# Mutating a nanobody against a CheY-like receiver domain

The target is a response regulator receiver domain protein (CheY-like) from Methanomicrobiales.

Target sequence: MSGILVVDDKPAHRDQIAEILTNAGYLVTGKASSGAEAITMFHQMEPDLVTLDLIMPDMNGMDLLRIMKGTSPMVSFLICTSICHEMIADLAKRSGADALFHKPISDSSLLAAVSKILGAPHQEKEA

Starting nanobody (both chains are numbered sequentially): DVQLVESGGGLVQPGGSLRLSCAASESLSNVLKVAWYRQGPGEQRELVAVINQFGVIDYADSVKGRFTISRDNAKNMVYLLMSNLRPEDTAVYYCNRGRNGPWGQGTQVTVSS

Co-folded model of the target and the binder:
């Protein structure tokens, strides 16, 4: 079962991302509001995909990306961030990001990227 | 959805080389990440190498320095160049975009004298 961990310190953004994913049929197994919480949930839930904001109160999101990628290289990371600097985008890519999006999040852009990683969302069982 | 098909396996002597191919049914721009896995007899499938759309690569420790993964977006191909092969590299090799399938038939690599 493919699970998604959503990491964002802003409740409205975190819940928006989770809602977009669940309404499309994907399984959100965790929502984290800090780097420390994300690391704990990452180990406990073993997600297939993490959406991650680079701005967090307790740690640099780039460092978090490197930590999680270093332990689980097949997990995919989508960066969803307000930061609009080419140098930051390049650093995220070199640190293991599989895609980057700028906020505000487009439903269709997020879902297109997730489907390229996880395939079609969970479907109802056959009738 | 993109289909991935493995080929290029065969019988090779220890120390030999093979290049495996992973053909995509459509543009690789629709596939963010491709990985090679392998499964030996009675063993679980294990990750061998992975490459993402930006060219970032990771290898299993057991193959570092001997195997090279690459992608050719123009030809919709991902390759695994295997050098200095050892008997423990004997396995069915699979390419996949995820961790959990669906899996193709794979391509058999047998390293034996």
């Amino acid at each position: 079962m493919s699970g998604i961990l959503v990491v964002d310190d802003k409740p409205a953004h975190r819940d928006q991302i989770a809602e977009i994913l669940t309404n499309a049929g994907y399984l959100v197994t965790g929502k984290a509001s800090s780097g420390a919480e994300a690391i704990t949930m990452f180990h406990q839930m073993e997600p297939d995909l993490v959406t991650l904001d680079l701005i967090m109160p307790d740690m640099n999101g780039m460092d978090l990306l490197r930590i999680m990628k270093g332990t689980s290289p097949m997990v995919s990371f989508l960066i969803c961030t307000s930061i609009c600097h080419e140098m930051i985008a390049d650093l995220a890519k070199r640190s293991g990001a599989d895609a980057l999006f700028h906020k505000p999040i487009s439903d269709s852009s997020l879902l297109a990227a997730v489907s390229k990683i996880l395939g079609a969302p969970h479907q109802e069982k056959e009738a | 959805d993109v289909q991935l098909v493995e080929s290029g396996g065969g019988l090779v002597q220890p120390g030999g080389s093979l290049r495996l191919s992973c053909a995509a049914s459509e543009s690789l721009s629709n596939v963010l990440k491709v990985a090679w896995y392998r499964q030996g007899p009675g063993e679980q499938r294990e990750l061998v190498a992975v490459i993402n759309q930006f060219g970032v690569i990771d290898y299993a420790d057991s193959v570092k320095g001997r195997f090279t993964i690459s992608r050719d977006n123009a030809k919709n191909m991902v390759y695994l160049l295997m050098s200095n092969l050892r008997p423990e590299d004997t396995a069915v090799y699979y390419c996949n975009r995820g961790r959990n399938g669906p899996w193709g038939q794979g391509t058999q690599v047998t390293v034996s004298s």

All structures and binding effects here are computed, so experiments could tell a different story.

## Step 1: L32H+N52H+F54G

Q: What happens when CDR1 and CDR2 change together?

A: Predicted binding is much weaker, and no reliable pose emerges. In the starting design, Leu32 rests against target Lys116 and Ile117, Asn52 hydrogen-bonds to target Ala97 and Asp98, and Phe54 covers target Lys93 and residues 97–99. Any of the three mutations could be responsible.

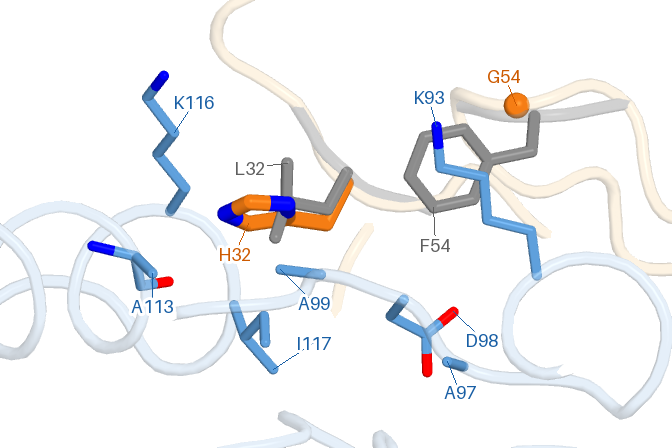
L32H and F54G overlaid on the earlier pose near target Asp98 and Lys116, with old side chains gray, new ones orange and target residues blue. Dashes in these pictures mark polar contacts in a single prediction; only those that persist from model to model count as bonds in the text.

## Step 2: Q53M+F54L

Q: How do two aliphatic side chains fare in CDR2?

A: The pair is computed to be very unfavorable, leaving the pose uncertain. Methionine lacks the amide of Gln53, which bonds to the target's Asp98 backbone, and leucine lacks Phe54's broad ring.

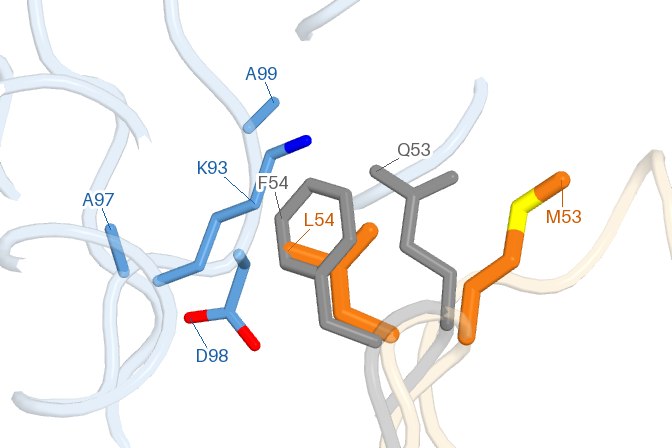
Q53M and F54L beside target Lys93, Asp98 and Ala99.

## Step 3: G98S

Q: What does a small side chain do in CDR3?

A: Predicted binding is essentially unchanged. Gly98 only grazes target Met74, whereas serine reaches target Leu118, and Leu32 gains a backbone hydrogen bond to target Lys116. The starting design remains the current lead.

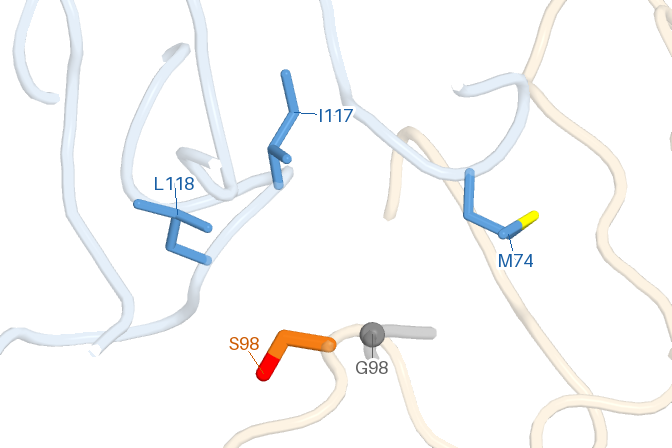
G98S near target Met74 and Leu118.

## Step 4: K33L

Q: Can leucine stand in for this CDR1 lysine?

A: Predicted binding is sharply reduced, with no dependable pose. Lys33 forms a salt bridge with target Asp98 and bonds to the target's Val75 backbone. Leucine can do neither, which probably outweighs any relief from repulsion by target Lys69.

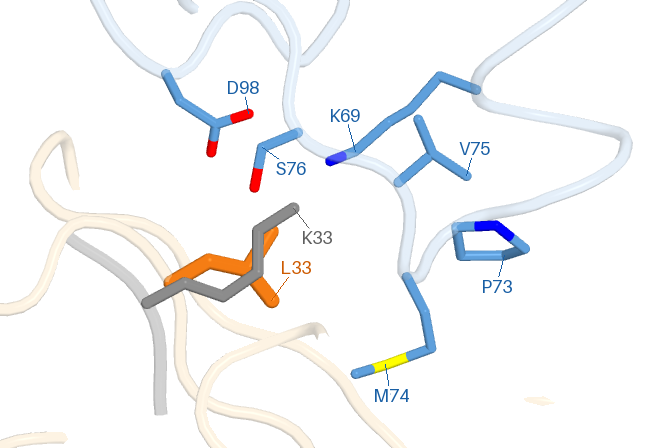
K33L among target Lys69, Val75 and Asp98.

## Step 5: N52A

Q: What follows from trimming Asn52?

A: The variant is a poorer predicted binder, and its placement is unclear. Alanine cannot make the amide's hydrogen bonds to the target's Ala97 backbone and Asp98, suggesting that they help anchor CDR2.

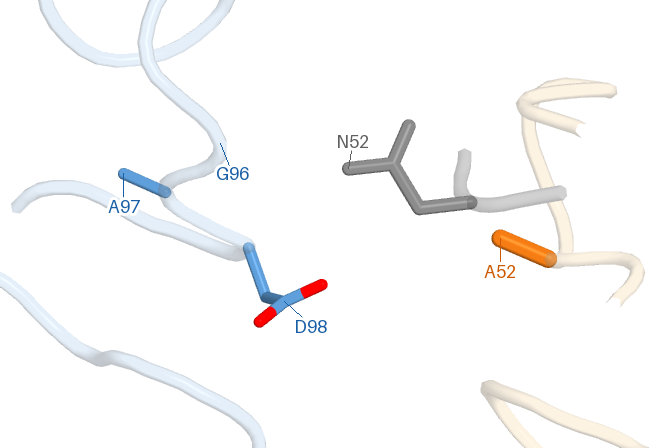
N52A beside target Ala97 and Asp98.

## Step 6: N52Q+F54N

Q: How about glutamine and asparagine in CDR2?

A: Predicted binding is far weaker, again without a trustworthy pose. Glutamine's extra length may misplace the amide near target Asp98, while asparagine gives up the ring against target Lys93 and Ala99.

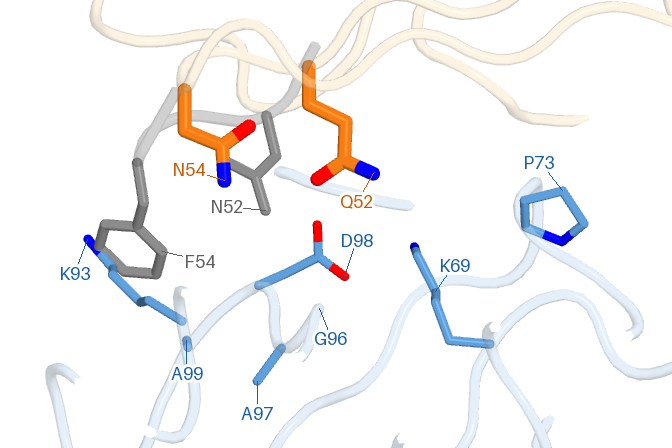
N52Q and F54N near target Lys93, Ala97 and Asp98.

## Step 7: N100H

Q: What does histidine do at this CDR3 position?

A: Predicted binding is improved. Asn100 hardly meets target Asp48, but histidine hydrogen-bonds to it, plausibly thanks to its longer reach. This variant becomes the current lead.

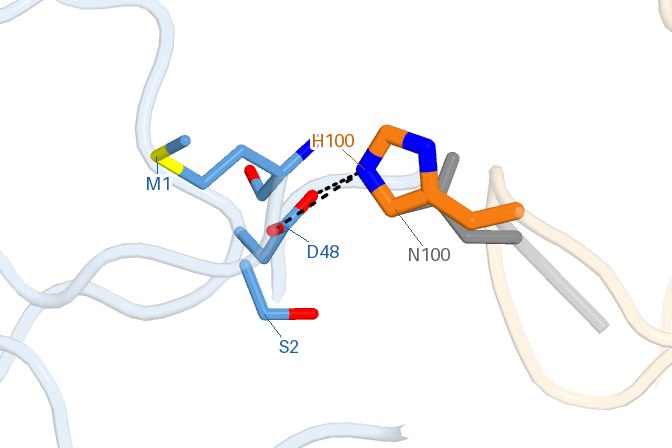
N100H near target Ser2 and Asp48.

## Step 8: L32Y

Q: Does an aromatic ring suit position 32 in CDR1?

A: The mutation is computed to be favorable and is carried forward. Tyrosine keeps leucine's contacts with target Lys116 and Ile117, extends to target Ala99, and adds a backbone hydrogen bond to Lys116. The ring seems to cover more of this nonpolar patch.

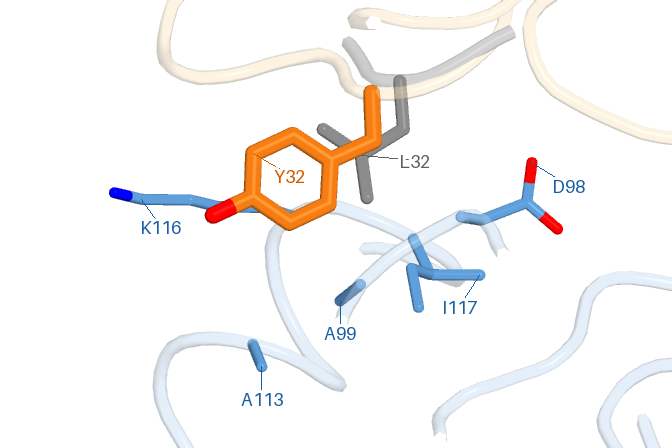
L32Y against target Ala99, Lys116 and Ile117.

## Step 9: Y32L+G98H

Q: What if leucine returns alongside a histidine in CDR3?

A: Predicted binding is reduced. His98 reaches target Leu118, but Leu32 gives up target Ala99, and Lys33 loses a hydrogen bond to target Ser76. Step 8 makes the missing tyrosine a likely contributor.

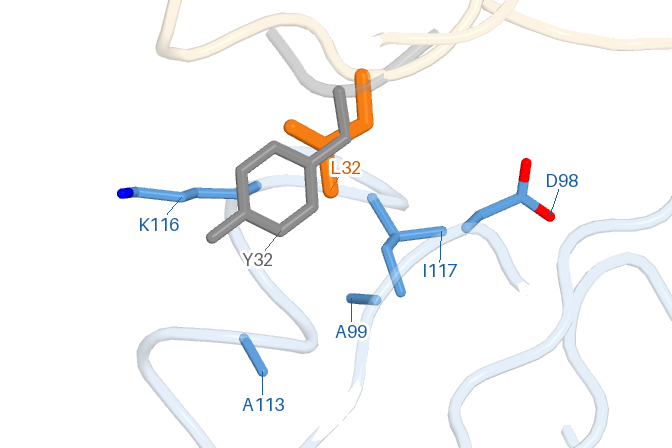
Y32L near target Ala99, Lys116 and Ile117.

## Step 10: S29D+V31Y+G98H

Q: How does His98 fare with two other CDR1 mutations?

A: This is a poorer predicted binder than the current lead. Positions 29 and 31 still only brush target Lys116, and His98 makes just glancing contacts. Tyr32 and Arg97 both lose their hydrogen bonds to the target's Lys116 backbone, which may explain the decline.

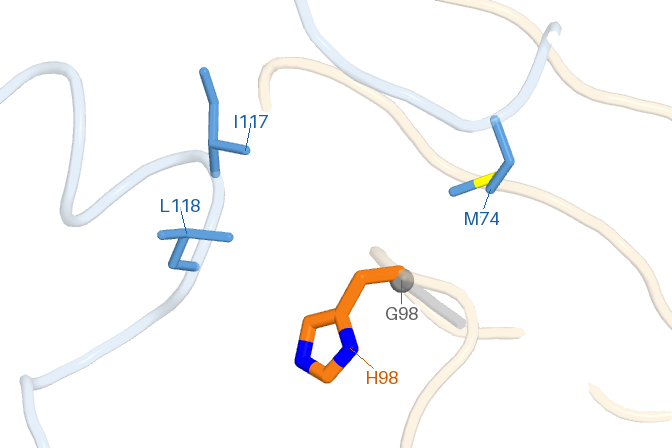
G98H near target Met74, Ile117 and Leu118.

## Step 11: S29D+Y32L

Q: What do aspartate and leucine do together in CDR1?

A: Predicted binding is weaker. Asp29 could in principle pair with target Lys116, but stays as peripheral as serine. Leu32 loses both the target Ala99 contact and the backbone bond to Lys116.

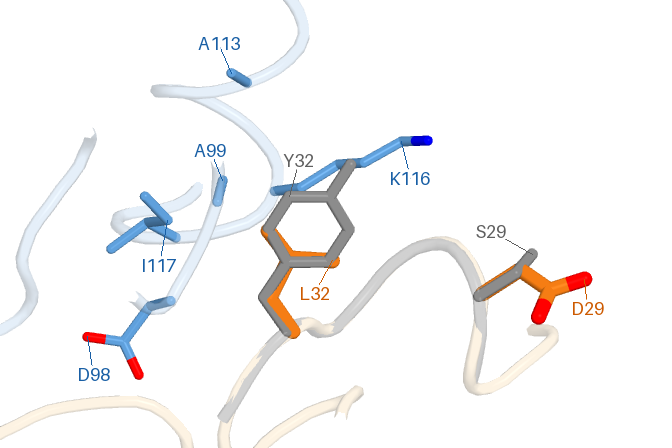
S29D and Y32L near target Ala99 and Lys116.

## Step 12: V31Y

Q: What does Tyr31 do alone?

A: It is computed to be strongly unfavorable. Like valine, the ring merely skims target Lys116. Tyr32 and Arg97 again lose their bonds to that residue's backbone, and Phe54 leaves target Ala97. In this setting, the added bulk appears to disturb existing contacts.

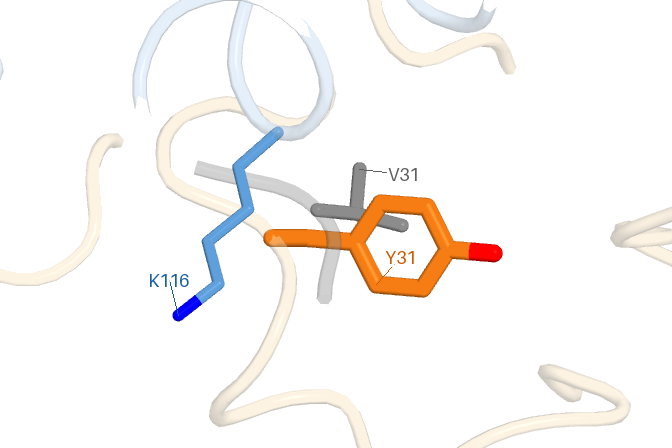
V31Y beside target Lys116.

## Step 13: A35V+G98H

Q: What happens when His98 is paired with valine in CDR1?

A: The result is a better predicted binder and becomes the current lead. Val35, like alanine, sits against target Met74, with more nonpolar surface to offer. His98 now both contacts target Leu118 and bonds to its backbone. Lys33 trades its bond to target Ser76 for one to the target's Pro73 backbone. The two mutations' shares cannot be separated.

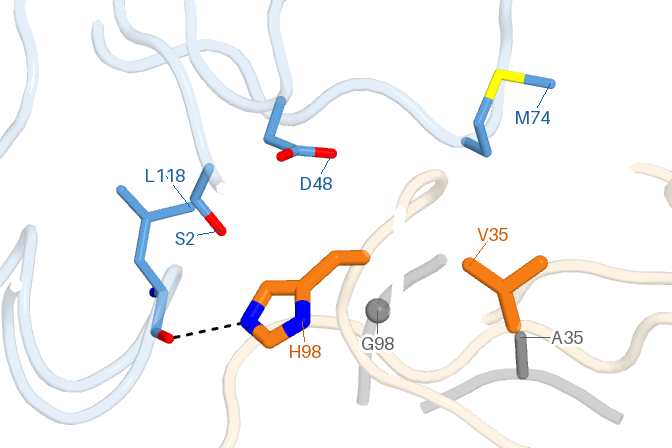
A35V and G98H near target Met74 and Leu118.

## Step 14: Y32W+V50I+R97P

Q: How does one mutation in each CDR play out?

A: Predicted binding is greatly reduced. The pose shifts, with Trp32 reaching target Ala113 and Ile50 meeting target Met74 instead of Pro73. Proline cannot reproduce Arg97's bond to the target's Lys116 backbone, and Lys33 loses its bonds to the target's Pro73 and Val75 backbones. The new packing apparently fails to compensate.

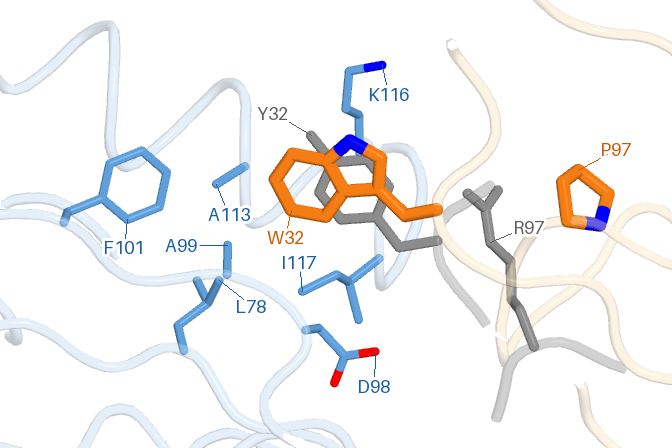
Y32W and R97P near target Ala113, Lys116 and Ile117.

## Step 15: S29D+Y32L

Q: How does this pair behave with Val35 and His98 present?

A: Once more, predicted binding is weaker. Asp29 remains marginal. Leu32 keeps the backbone bond to target Lys116 this time but still misses target Ala99, pointing to lost packing as a likely cost.

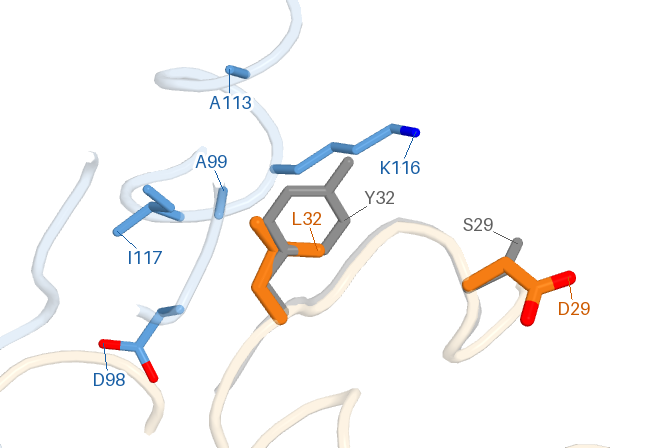
S29D and Y32L near target Ala99, Lys116 and Ile117.

## Step 16: V31Y+Q53S+G101A

Q: What does Tyr31 do alongside mutations in CDR2 and CDR3?

A: Predicted binding is improved, and all three mutations join the current lead. Tyr31 now lies against target Ala99, Phe101, Ala113, Lys116 and Ile117, taking over Ala99 and Ile117 from Tyr32. Ser53 gives up glutamine's bond to the target's Asp98 backbone, and binder Ala101 makes no lasting contact. Arg99 and His100 pick up polar contacts with target Glu46 and Asp48.

Given step 12, Tyr31 seems to depend on its surroundings, though the contacts don't reveal which mutation lets it settle in.

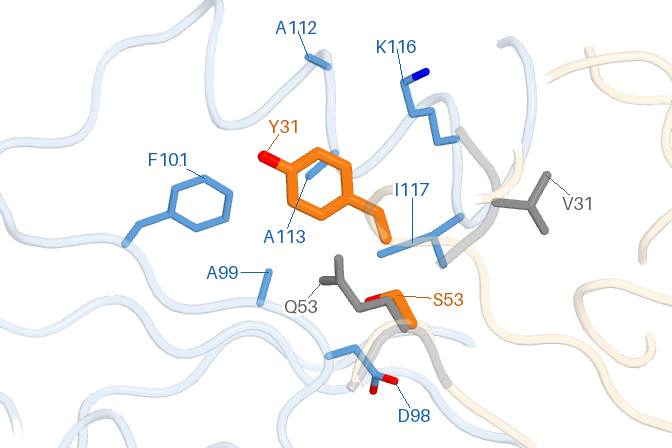
V31Y and Q53S near target Asp98, Phe101 and Ile117, with the old binder overlaid on the new pose.

## Step 17: N52D+D58Y+H100F

Q: What comes of moving a negative charge within CDR2 and placing phenylalanine in CDR3?

A: The combination is a much poorer predicted binder. Asp52 replaces hydrogen bonds with a like charge beside target Asp98. Tyr58 forfeits the salt bridge to target Lys69. Phe100 contacts target Met1, Ser2 and Asp48 but cannot hydrogen-bond as histidine does. Each could contribute.

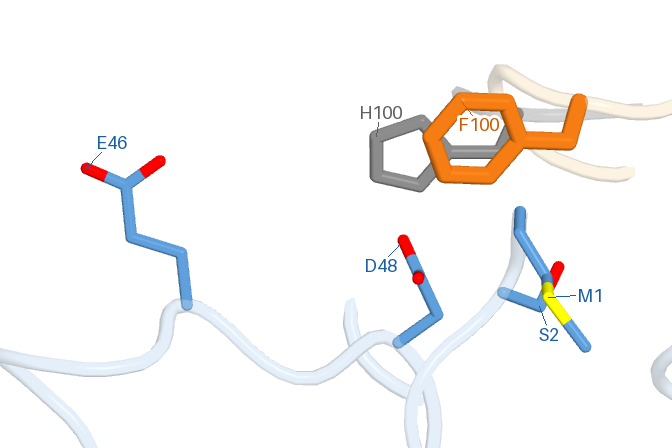
H100F near target Met1, Ser2 and Asp48.

## Step 18: Y31W+R99F

Q: How do these aromatic replacements in CDR1 and CDR3 fare?

A: Predicted binding is much weaker. Trp31, perhaps too large, leaves tyrosine's patch and only grazes target Lys116. Phe99 loses arginine's salt bridge to target Asp48 and its bonds to the target's Glu46 and Pro47 backbones.

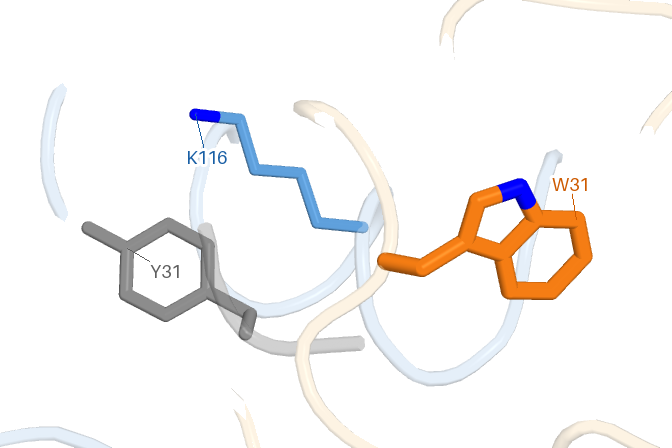
Y31W beside target Lys116, with the old binder overlaid on the new pose.

## What this target wants

The best design comes from step 16 and carries V31Y+L32Y+A35V+Q53S+G98H+N100H+G101A. Its predicted binding is far stronger than the starting design's, with a confidently modelled interface.

Final sequence: DVQLVESGGGLVQPGGSLRLSCAASESLSNYYKVVWYRQGPGEQRELVAVINSFGVIDYADSVKGRFTISRDNAKNMVYLLMSNLRPEDTAVYYCNRHRHAPWGQGTQVTVSS

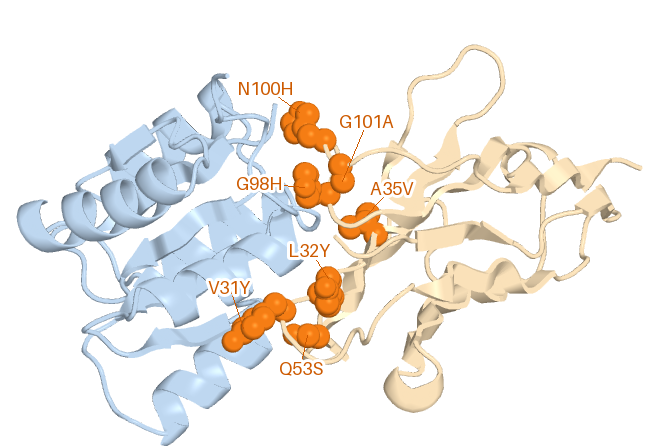
The final complex, with the target pale blue, the binder pale orange and mutated side chains as orange spheres.

Around target Asp98, the predictions favor a positive Lys33 and a neutral, hydrogen-bonding Asn52, with the Phe54 ring packed alongside and Asp58 pairing with target Lys69. Near target Asp48, they favor the donors Arg99 and His100.

For the target's nonpolar patch at Ala99 and Ile117, they favor tyrosine, at binder position 32 or, in the right context, 31. Val35 against target Met74 and His98 against target Leu118 are favored as a pair.

The predictions argue against replacing Lys33 with leucine or Asn52 with alanine. On the weaker evidence of combined mutations, they also discourage a smaller residue at 54, an acid at 52, tryptophan at 31 or 32, proline at 97, and phenylalanine in place of the CDR3 donors.